# Changing a nanobody against a Thermogutta DUF2019 domain-containing protein

Target sequence: MEINDLEKLVQDYRTAALQTGLWNDAENANQAHDRLHKLYKILRTTPEGQEAISRLMADSDPYVRLWAASHSLFWKPDDARKVLEQIAACGGLLGFDAEMVLKEFDAGRLTFDY

Starting nanobody (VHH) sequence: QVQLQESGGGLVQPGGSLRLSCAASGRISSDDDMSWFRQAPGKEREFVAVANGRYGSTFYADSVQGRFTVSRDDAKNTVYLQMNSLKPEDTAVYYCAILEKKNVIPIIVYWGQGTQVTVSA

The two are predicted to dock like this:
């Protein structure tokens, strides 16, 4: 994967993840989710793509952190769990989502293979 | 297409109660989350409460915890919001939303048209 291709994919991933949190416009948020999922499916196939997602667990935007941690559970479970627990502790709808992600992961039901 | 219809809004005095209902028409999964949001004049829409479909658990914004109760009737595809001890700061348009459970992090798929709740002396 070319370095310019990786940088663009990661930036597009970040933008899409952020836009899933803009739920005042459900059509745009749903389209952002579809773009995010497509980009995740590409990035997850290489170690550099996985690492690029995992670096976003430190992002300033809470929706970016939520998605990056949720995806990283499958290759960095200990680090991702800590991030999701921090988000859950902050409360709100985002905290509720993080708690549900951890519940599904612990039950062996979490998947992004759709 | 899923359509959401809210009802039960109105004018109430501080300390009063209202019960909002939101009926969904069309196909929804019992695993989908049913939720309430609100938007006060000049403010952004904010989360109020959610009833999780899969686990049946509920979650509330801090500002309404202990005063509002969300519940659902899956047989009628309906979500309710019981609002007690209402305060002027609860004045807003209340929206219900269905959050689709295609993935673990649900996305808002459908919004209702909203119902006005006004709390004033």
């Amino acid at each position: 994967m070319e370095i310019n291709d990786l940088e663009k994919l990661v930036q597009d991933y970040r933008t899409a993840a952020l836009q899933t949190g803009l739920w005042n416009d459900a059509e745009n948020a749903n389209q952002a989710h579809d773009r995010l999922h497509k980009l995740y499916k590409i990035l997850r196939t290489t170690p550099e793509g996985q690492e690029a997602i995992s670096r976003l667990m430190a992002d300033s935007d809470p929706y970016v952190r939520l998605w990056a941690a949720s995806h990283s559970l499958f290759w960095k479970p200990d680090d991702a769990r800590k991030v999701l627990e921090q988000i859950a502790a902050c409360g709100g709808l985002l905290g509720f989502d993080a708690e549900m992600v951890l519940k599904e992961f612990d039950a062996g039901r979490l998947t992004f293979d759709y | 297409q899923v359509q959401l219809q809210e009802s039960g809004g109105g004018l109430v005095q501080p300390g009063g109660s209202l019960r909002l209902s939101c009926a969904a028409s069309g196909r929804i999964s019992s695993d989908d989350d049913m939720s309430w949001f609100r938007q006060a004049p000049g403010k952004e829409r904010e989360f109020v409460a959610v009833a999780n479909g899969r686990y049946g658990s509920t979650f509330y914004a801090d500002s309404v915890q202990g005063r509002f109760t969300v519940s659902r009737d899956d047989a009628k595809n309906t979500v309710y919001l019981q609002m007690n001890s209402l305060k002027p700061e609860d004045t807003a348009v209340y929206y219900c939303a269905i959050l689709e459970k295609k993935n673990v992090i649900p996305i808002i798929v459908y919004w209702g048209q909203g119902t006005q709740v006004t709390v004033s002396a």

The site combines helices and loops of the target. In the starting model, the binder's CDR3 reaches the target's His33 and a hydrophobic patch formed by Leu66, Trp67 and Val101. CDR2 lies across the target's Phe96, Met100 and Glu104, while framework aromatics meet the target's Trp23 and Leu93. Residues are numbered sequentially along each chain, not by an antibody scheme.

All structures and binding outcomes here are computed predictions, not measurements. Each trial changes the best design so far, called the parent, and is compared with it.

## Trial 1: R54K + I105T

Once R54K + I105T is made, the predicted interaction with the target is undermined. In the parent, the binder's Arg54 in CDR2 forms a salt bridge with the target's Glu104, and Ile105 in CDR3 rests against the target's Leu66, Trp67 and Val101. Threonine is smaller and more polar, plausibly a poor match for that patch. However, the variant cannot be placed reliably, and the two effects cannot be separated. Neither change is kept.

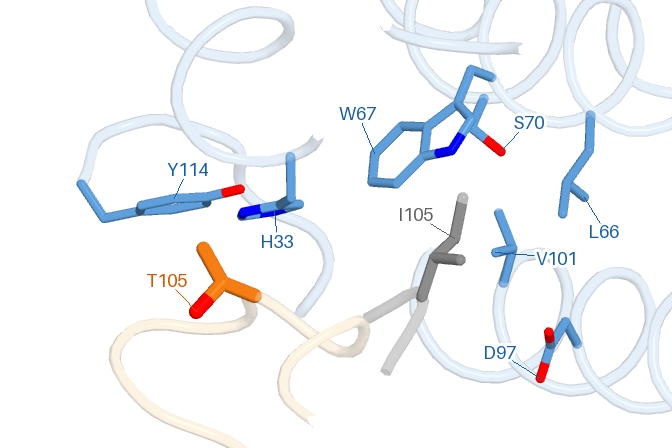
I105T laid onto the parent's pose near the target's Leu66, Trp67 and Val101, with the old side chain gray, the new one orange and target residues blue. Here and below, any dashes link polar atoms that lie close in one sampled model; the discussion ignores those that don't recur across predictions.

## Trial 2: V109I

Taken alone, the V109I variant may well bind as tightly as the parent, according to the model. The binder's Val109 in CDR3 only grazes the target's Ala26 and Asn30. Isoleucine reaches the target's Trp23, but framework Phe37 loses contact with the target's Leu93, perhaps offsetting the gain. The parent stands.

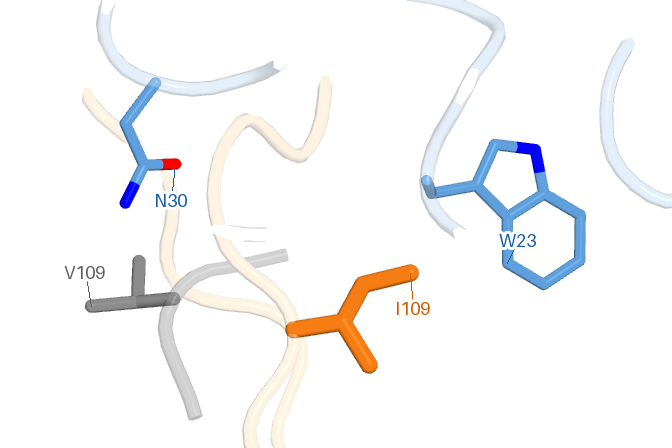
V109I with the target's Trp23 and Asn30.

## Trial 3: N103G + P106N

For the N103G + P106N variant, we'd expect binding to be stronger than the parent's. Both changes are in CDR3. Glycine gives up the hydrogen bond from the binder's Asn103 to the target's His33, which the binder's Lys102 now lies against. Where Pro106 only brushes the target's Asp97, asparagine hydrogen-bonds to it through both backbone and side chain.

Proline has no backbone NH to donate, so this is an attractive explanation, though added flexibility from glycine may also contribute. Both changes are carried forward.

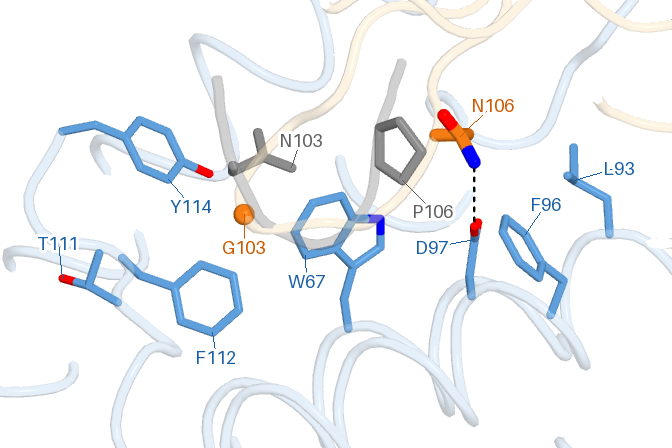
N103G + P106N with target residues including Asp97, Phe112 and Tyr114.

## Trial 4: G103F

After G103F, predicted affinity is lower. The binder's Gly103 sits lightly against the target's loop from Leu110 to Tyr114. Phenylalanine makes firmer contact with Thr111 and Tyr114 there, but the binder's Asn106 loses its backbone bond to the target's Asp97, and binder Ile108 shifts from the target's Trp23 to Asn30. The ring appears to gain local contact by displacing CDR3. Glycine stays.

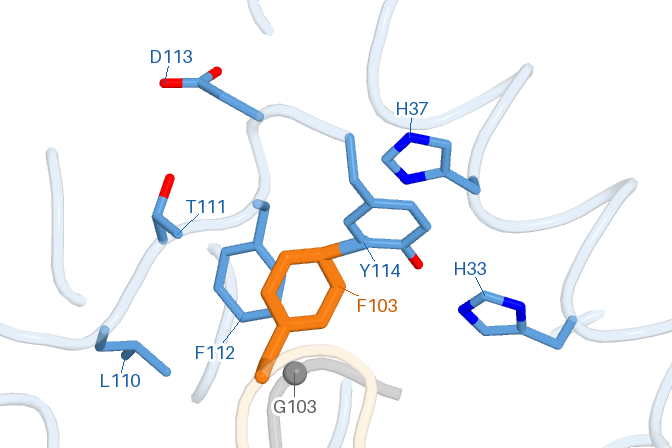
G103F with target residues including His33, Thr111 and Tyr114.

## Trial 5: E100L + I108L

With E100L + I108L, binding drops sharply in the model. In CDR3, the binder's Glu100 only skims the target's Asn30, and its replacement finds no stable partner. Leucine at 108 loses isoleucine's contact with the target's Trp23, and the neighboring Ile107 leaves the target's Thr20. Altered branching at 108 or the missing charge at 100 could each unsettle the loop. The pair is dropped.

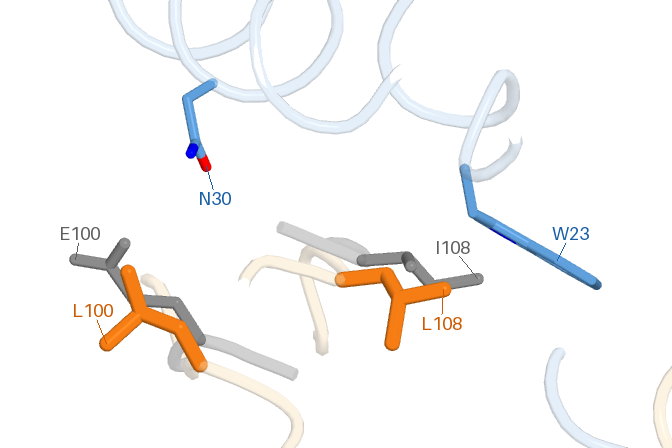
E100L + I108L with the target's Trp23 and Asn30.

## Trial 6: F59L

Once F59L is made, the predicted interaction is essentially preserved. The binder's Phe59 in CDR2 covers the target's Gly92 and Phe96; leucine keeps both and adds Leu93. Elsewhere, some contacts form and others lapse, including the hydrogen bond from framework Trp111 to the backbone of the target's Trp23. An aromatic ring seems dispensable at 59, but the parent is retained.

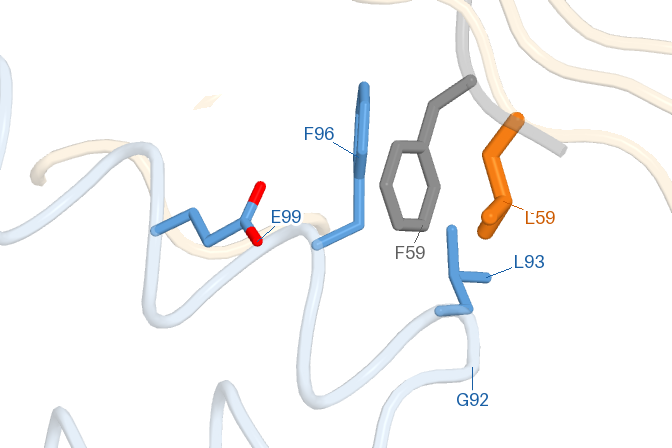
F59L with the target's Gly92, Leu93 and Phe96.

## Trial 7: K102P

Taken alone, the K102P variant is predicted to bind less tightly than the parent. Proline trades the contact between the binder's Lys102 and the target's His33 for one with the target's Tyr114. Further along CDR3, Asn106 loses its backbone bond to the target's Asp97, and Ile107 leaves the target's Thr20 and Ala29. These wider losses suggest that proline's constrained backbone distorts the loop. Lysine stays.

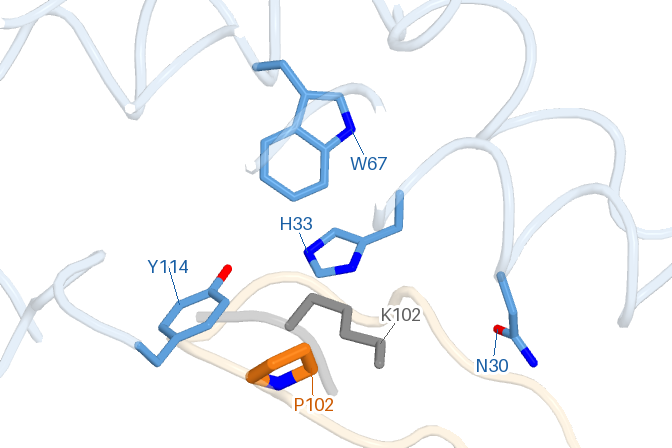
K102P with the target's His33 and Tyr114.

## Trial 8: L99F + I105P

For the L99F + I105P variant, we'd expect binding on par with the parent's. Both CDR3 replacements keep their partners: phenylalanine meets the target's Leu93, and proline sits against the target's Leu66, Trp67 and Val101, adding Asp97. The binder's Asn106 loses its backbone bond, while CDR2 gains contacts with the target's Met100 and Arg109. Both positions seem to accept other nonpolar shapes, although opposing effects could be cancelling. Neither change is kept.

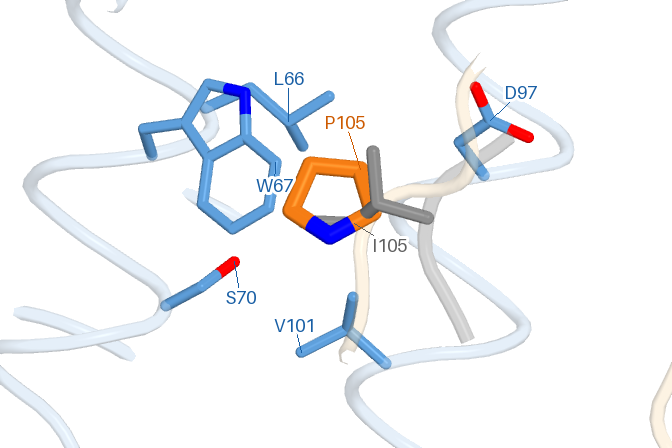
I105P with the target's Leu66, Trp67, Asp97 and Val101.

## Trial 9: V104L

After V104L, modelled affinity is lower. The binder's Val104 in CDR3 rests against the target's Val101 and Glu104. Leucine keeps the glutamate contact but exchanges Val101 for the target's Leu110. The longer side chain may be too large to settle in the same place. The change is discarded.

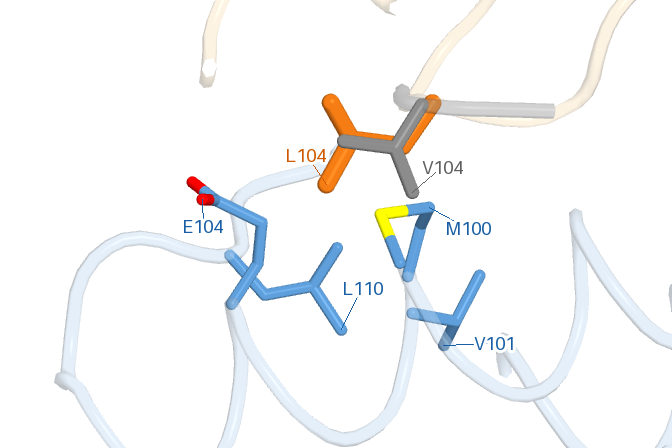
V104L with the target's Val101, Glu104 and Leu110.

## Trial 10: L99N

With L99N, binding drops in the model. The binder's Leu99 makes a hydrophobic contact with the target's Leu93, whereas asparagine holds no lasting contact. A polar amide probably has little to offer a leucine side chain, which fits the earlier tolerance of phenylalanine here. Leucine stays.

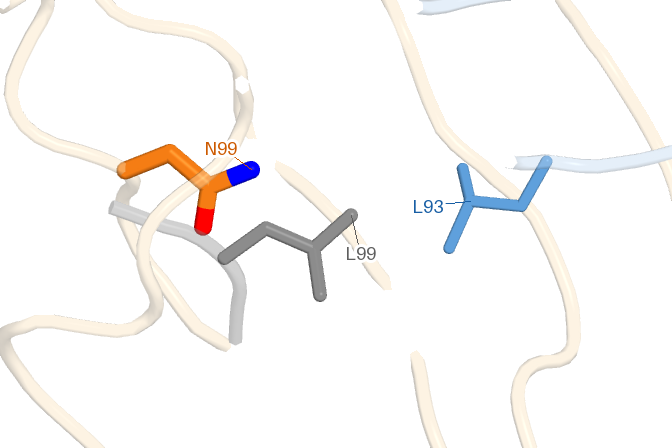
L99N with the target's Leu93.

## Trial 11: K102T + V104I

Once K102T + V104I is made, the predicted interaction is severely undermined. Threonine at binder position 102 loses the target's His33 and finds no replacement. Isoleucine at 104, like leucine, shifts from the target's Val101 to Leu110. The binder's Asn106 also loses its backbone bond to the target's Asp97. Too little reach at 102 and too much bulk at 104 could both contribute. Neither change is kept.

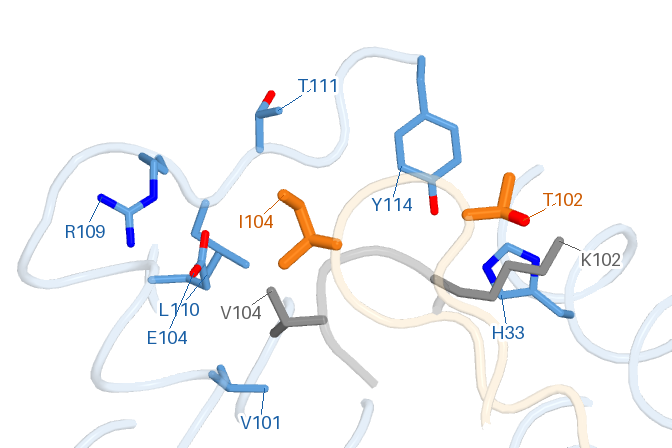
K102T + V104I with target residues including His33, Val101, Glu104 and Leu110.

## Trial 12: V104A

Taken alone, the V104A variant is predicted to bind far more tightly than the parent. Alanine keeps valine's contacts with the target's Val101 and Glu104, and the binder's Tyr55 in CDR2 gains contact with that glutamate. So modest a difference in contacts hardly explains the size of the gain. Together with the leucine and isoleucine variants, it suggests a tight space where a methyl group lets the loop seat more comfortably. V104A is carried forward.

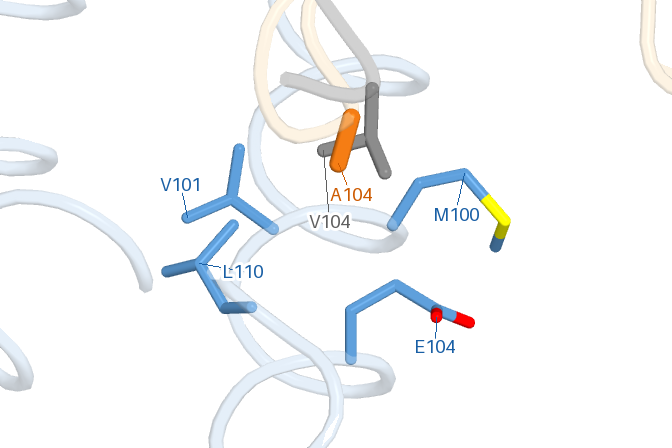
V104A with the target's Met100, Val101, Glu104 and Leu110.

## Trial 13: N52S

For the N52S variant, we'd expect stronger binding than the parent's. The binder's Asn52 in CDR2 presses on the target's Phe96, which serine only brushes. Binder Ala104 gains the target's Met100. Binder Arg54 loses its salt bridge with the target's Glu104, but also escapes the like charge of the target's Arg109. The smaller residue may let the loops settle better, though the contacts give no clear cause. N52S is carried forward.

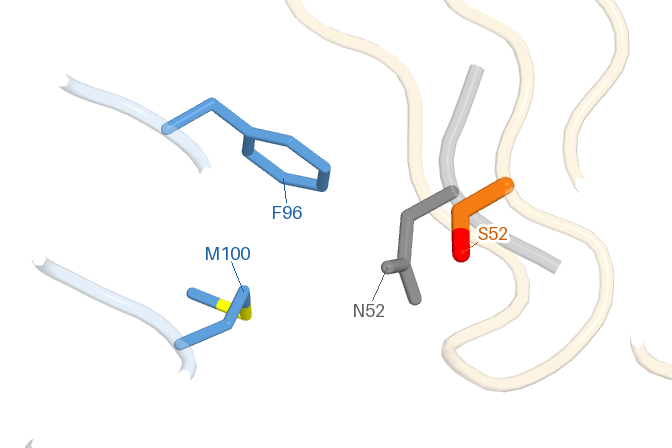
N52S with the target's Phe96 and Met100.

## Trial 14: K102Y + V109D

After K102Y + V109D, predicted affinity is about the same. In this parent, the binder's Lys102 lies against the target's His33 and Tyr114. Tyrosine keeps both and hydrogen-bonds to the target's Asn30, as does the backbone of binder Ile108. Aspartate at 109 remains peripheral. Position 102 seems to need reach more than positive charge, and the added bonds bring no evident benefit. The parent stands.

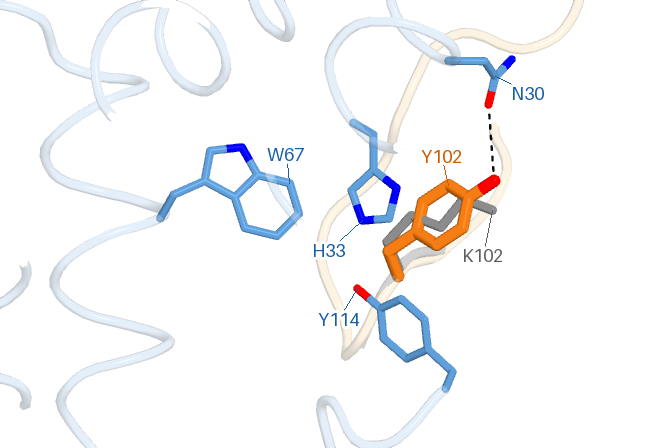
K102Y with the target's Asn30, His33 and Tyr114.

## Trial 15: D33S

With D33S, binding falls steeply in the model. The binder's Asp33 in CDR1 makes only glancing contact with the target's Phe96, and serine has no steady partner. That small difference does not explain the loss. Aspartate may support the binder's own loop structure, but this is conjecture. It stays.

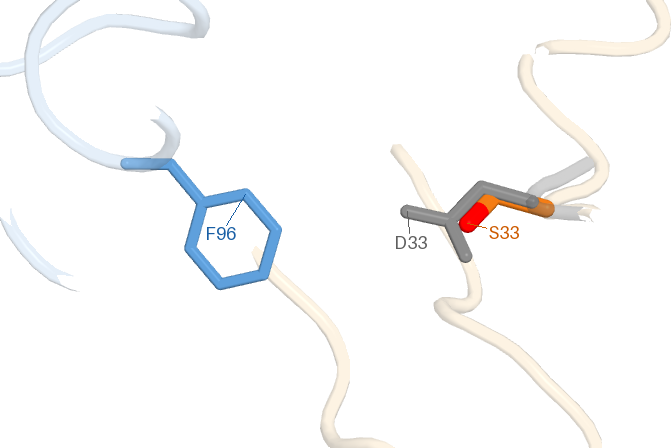
D33S with the target's Phe96.

## Trial 16: V109D

Once V109D is made by itself, the predicted interaction is preserved at about the parent's level. Like valine, aspartate only grazes the target's Ala26 and Asn30. The backbone bond from binder Ile108 to Asn30 appears again, so it does not require Tyr102. This result also suggests that K102Y is roughly neutral in the earlier pair. The change is not kept.

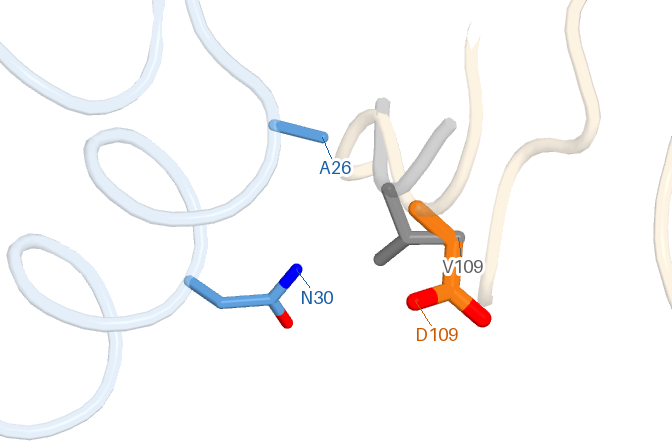
V109D with the target's Ala26 and Asn30.

## Trial 17: I107H + Y110I

The I107H + Y110I variant is predicted to bind far less tightly than the parent. In CDR3, the binder's Ile107 spans the target's Thr20, Ala29, Asn30 and His33. Histidine gains a hydrogen bond to Asn30 but abandons Thr20 and Ala29. Isoleucine at binder position 110 loses tyrosine's faint contact with the target's Ala26. Lost nonpolar packing at 107 is a plausible cause, though Tyr110 could also support the loop. The pair is dropped.

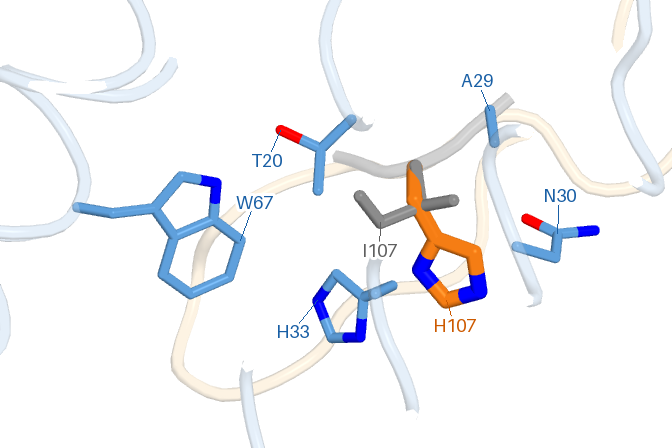
I107H with the target's Thr20, Ala29, Asn30 and His33.

## Trial 18: K102P

For K102P, now in the parent carrying Ala104 and Ser52, we'd expect much weaker binding. Proline only skims the target's His33 and Tyr114, both of which lysine contacts well. Binder Ile107 leaves the target's Thr20, Ala29 and Asn30 for Trp67. A new salt bridge from binder Lys101 to the target's Asp97 does not compensate. As before, proline appears to pull CDR3 out of position, and lysine stays.

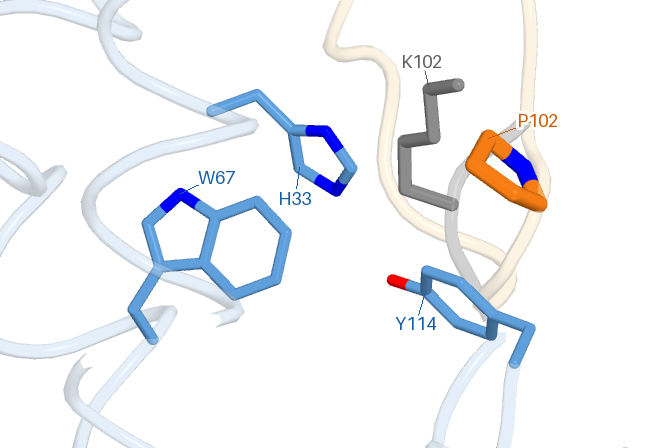
K102P with the target's His33, Trp67 and Tyr114.

## The best design

The best design comes from trial 13 and carries N52S + N103G + V104A + P106N. It is predicted to bind far more strongly than the starting nanobody, with a confidently modelled interface.

Final sequence: QVQLQESGGGLVQPGGSLRLSCAASGRISSDDDMSWFRQAPGKEREFVAVASGRYGSTFYADSVQGRFTVSRDDAKNTVYLQMNSLKPEDTAVYYCAILEKKGAINIIVYWGQGTQVTVSA

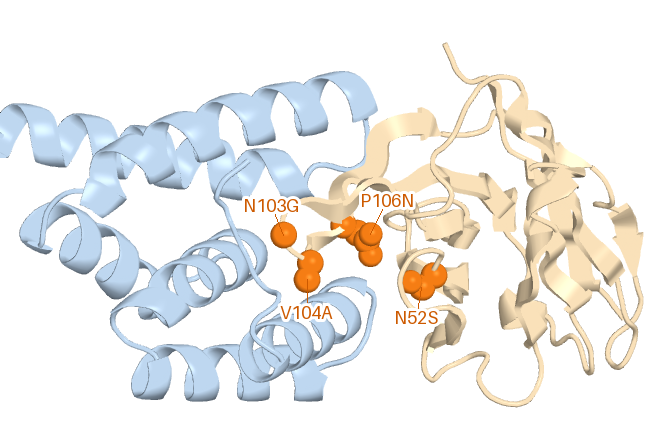
The whole final complex, with the target pale blue, the binder pale orange and side chains that differ from the start as orange spheres.

## What this target wants from a binder

The predictions favor a closely seated CDR3 with small residues beside nonpolar anchors. Alanine at binder position 104, against the target's Met100, Val101 and Glu104, gives the largest gain from a single change. Glycine at 103 and asparagine at 106 are favored as a pair, with the asparagine hydrogen-bonding to the target's Asp97.

Nonpolar binder residues cover much of the remaining site: Leu99 on the target's Leu93, Ile105 on its Leu66, Trp67 and Val101, Ile107 on its Thr20 and Ala29, and Ile108 on its Trp23. The three isoleucines are tested only in paired changes, so their individual importance is less certain. Binder position 102 appears to suit a long side chain, lysine or tyrosine, that reaches the target's His33 and Tyr114.

Outside CDR3, the predictions favor serine over asparagine at binder position 52 and retaining Asp33. The binder's Val50, Tyr55 and Phe59 cover the target's Phe96, while framework Phe37, Phe47 and Trp111 meet the target's Trp23 and Leu93. Binder position 59 accepts leucine, and 109 tolerates both isoleucine and aspartate.

The predictions argue against proline at binder position 102, bulk at 103 or 104, and a polar amide at 99. An extra hydrogen bond or salt bridge is no reliable gain when it comes at the expense of the loop's packing.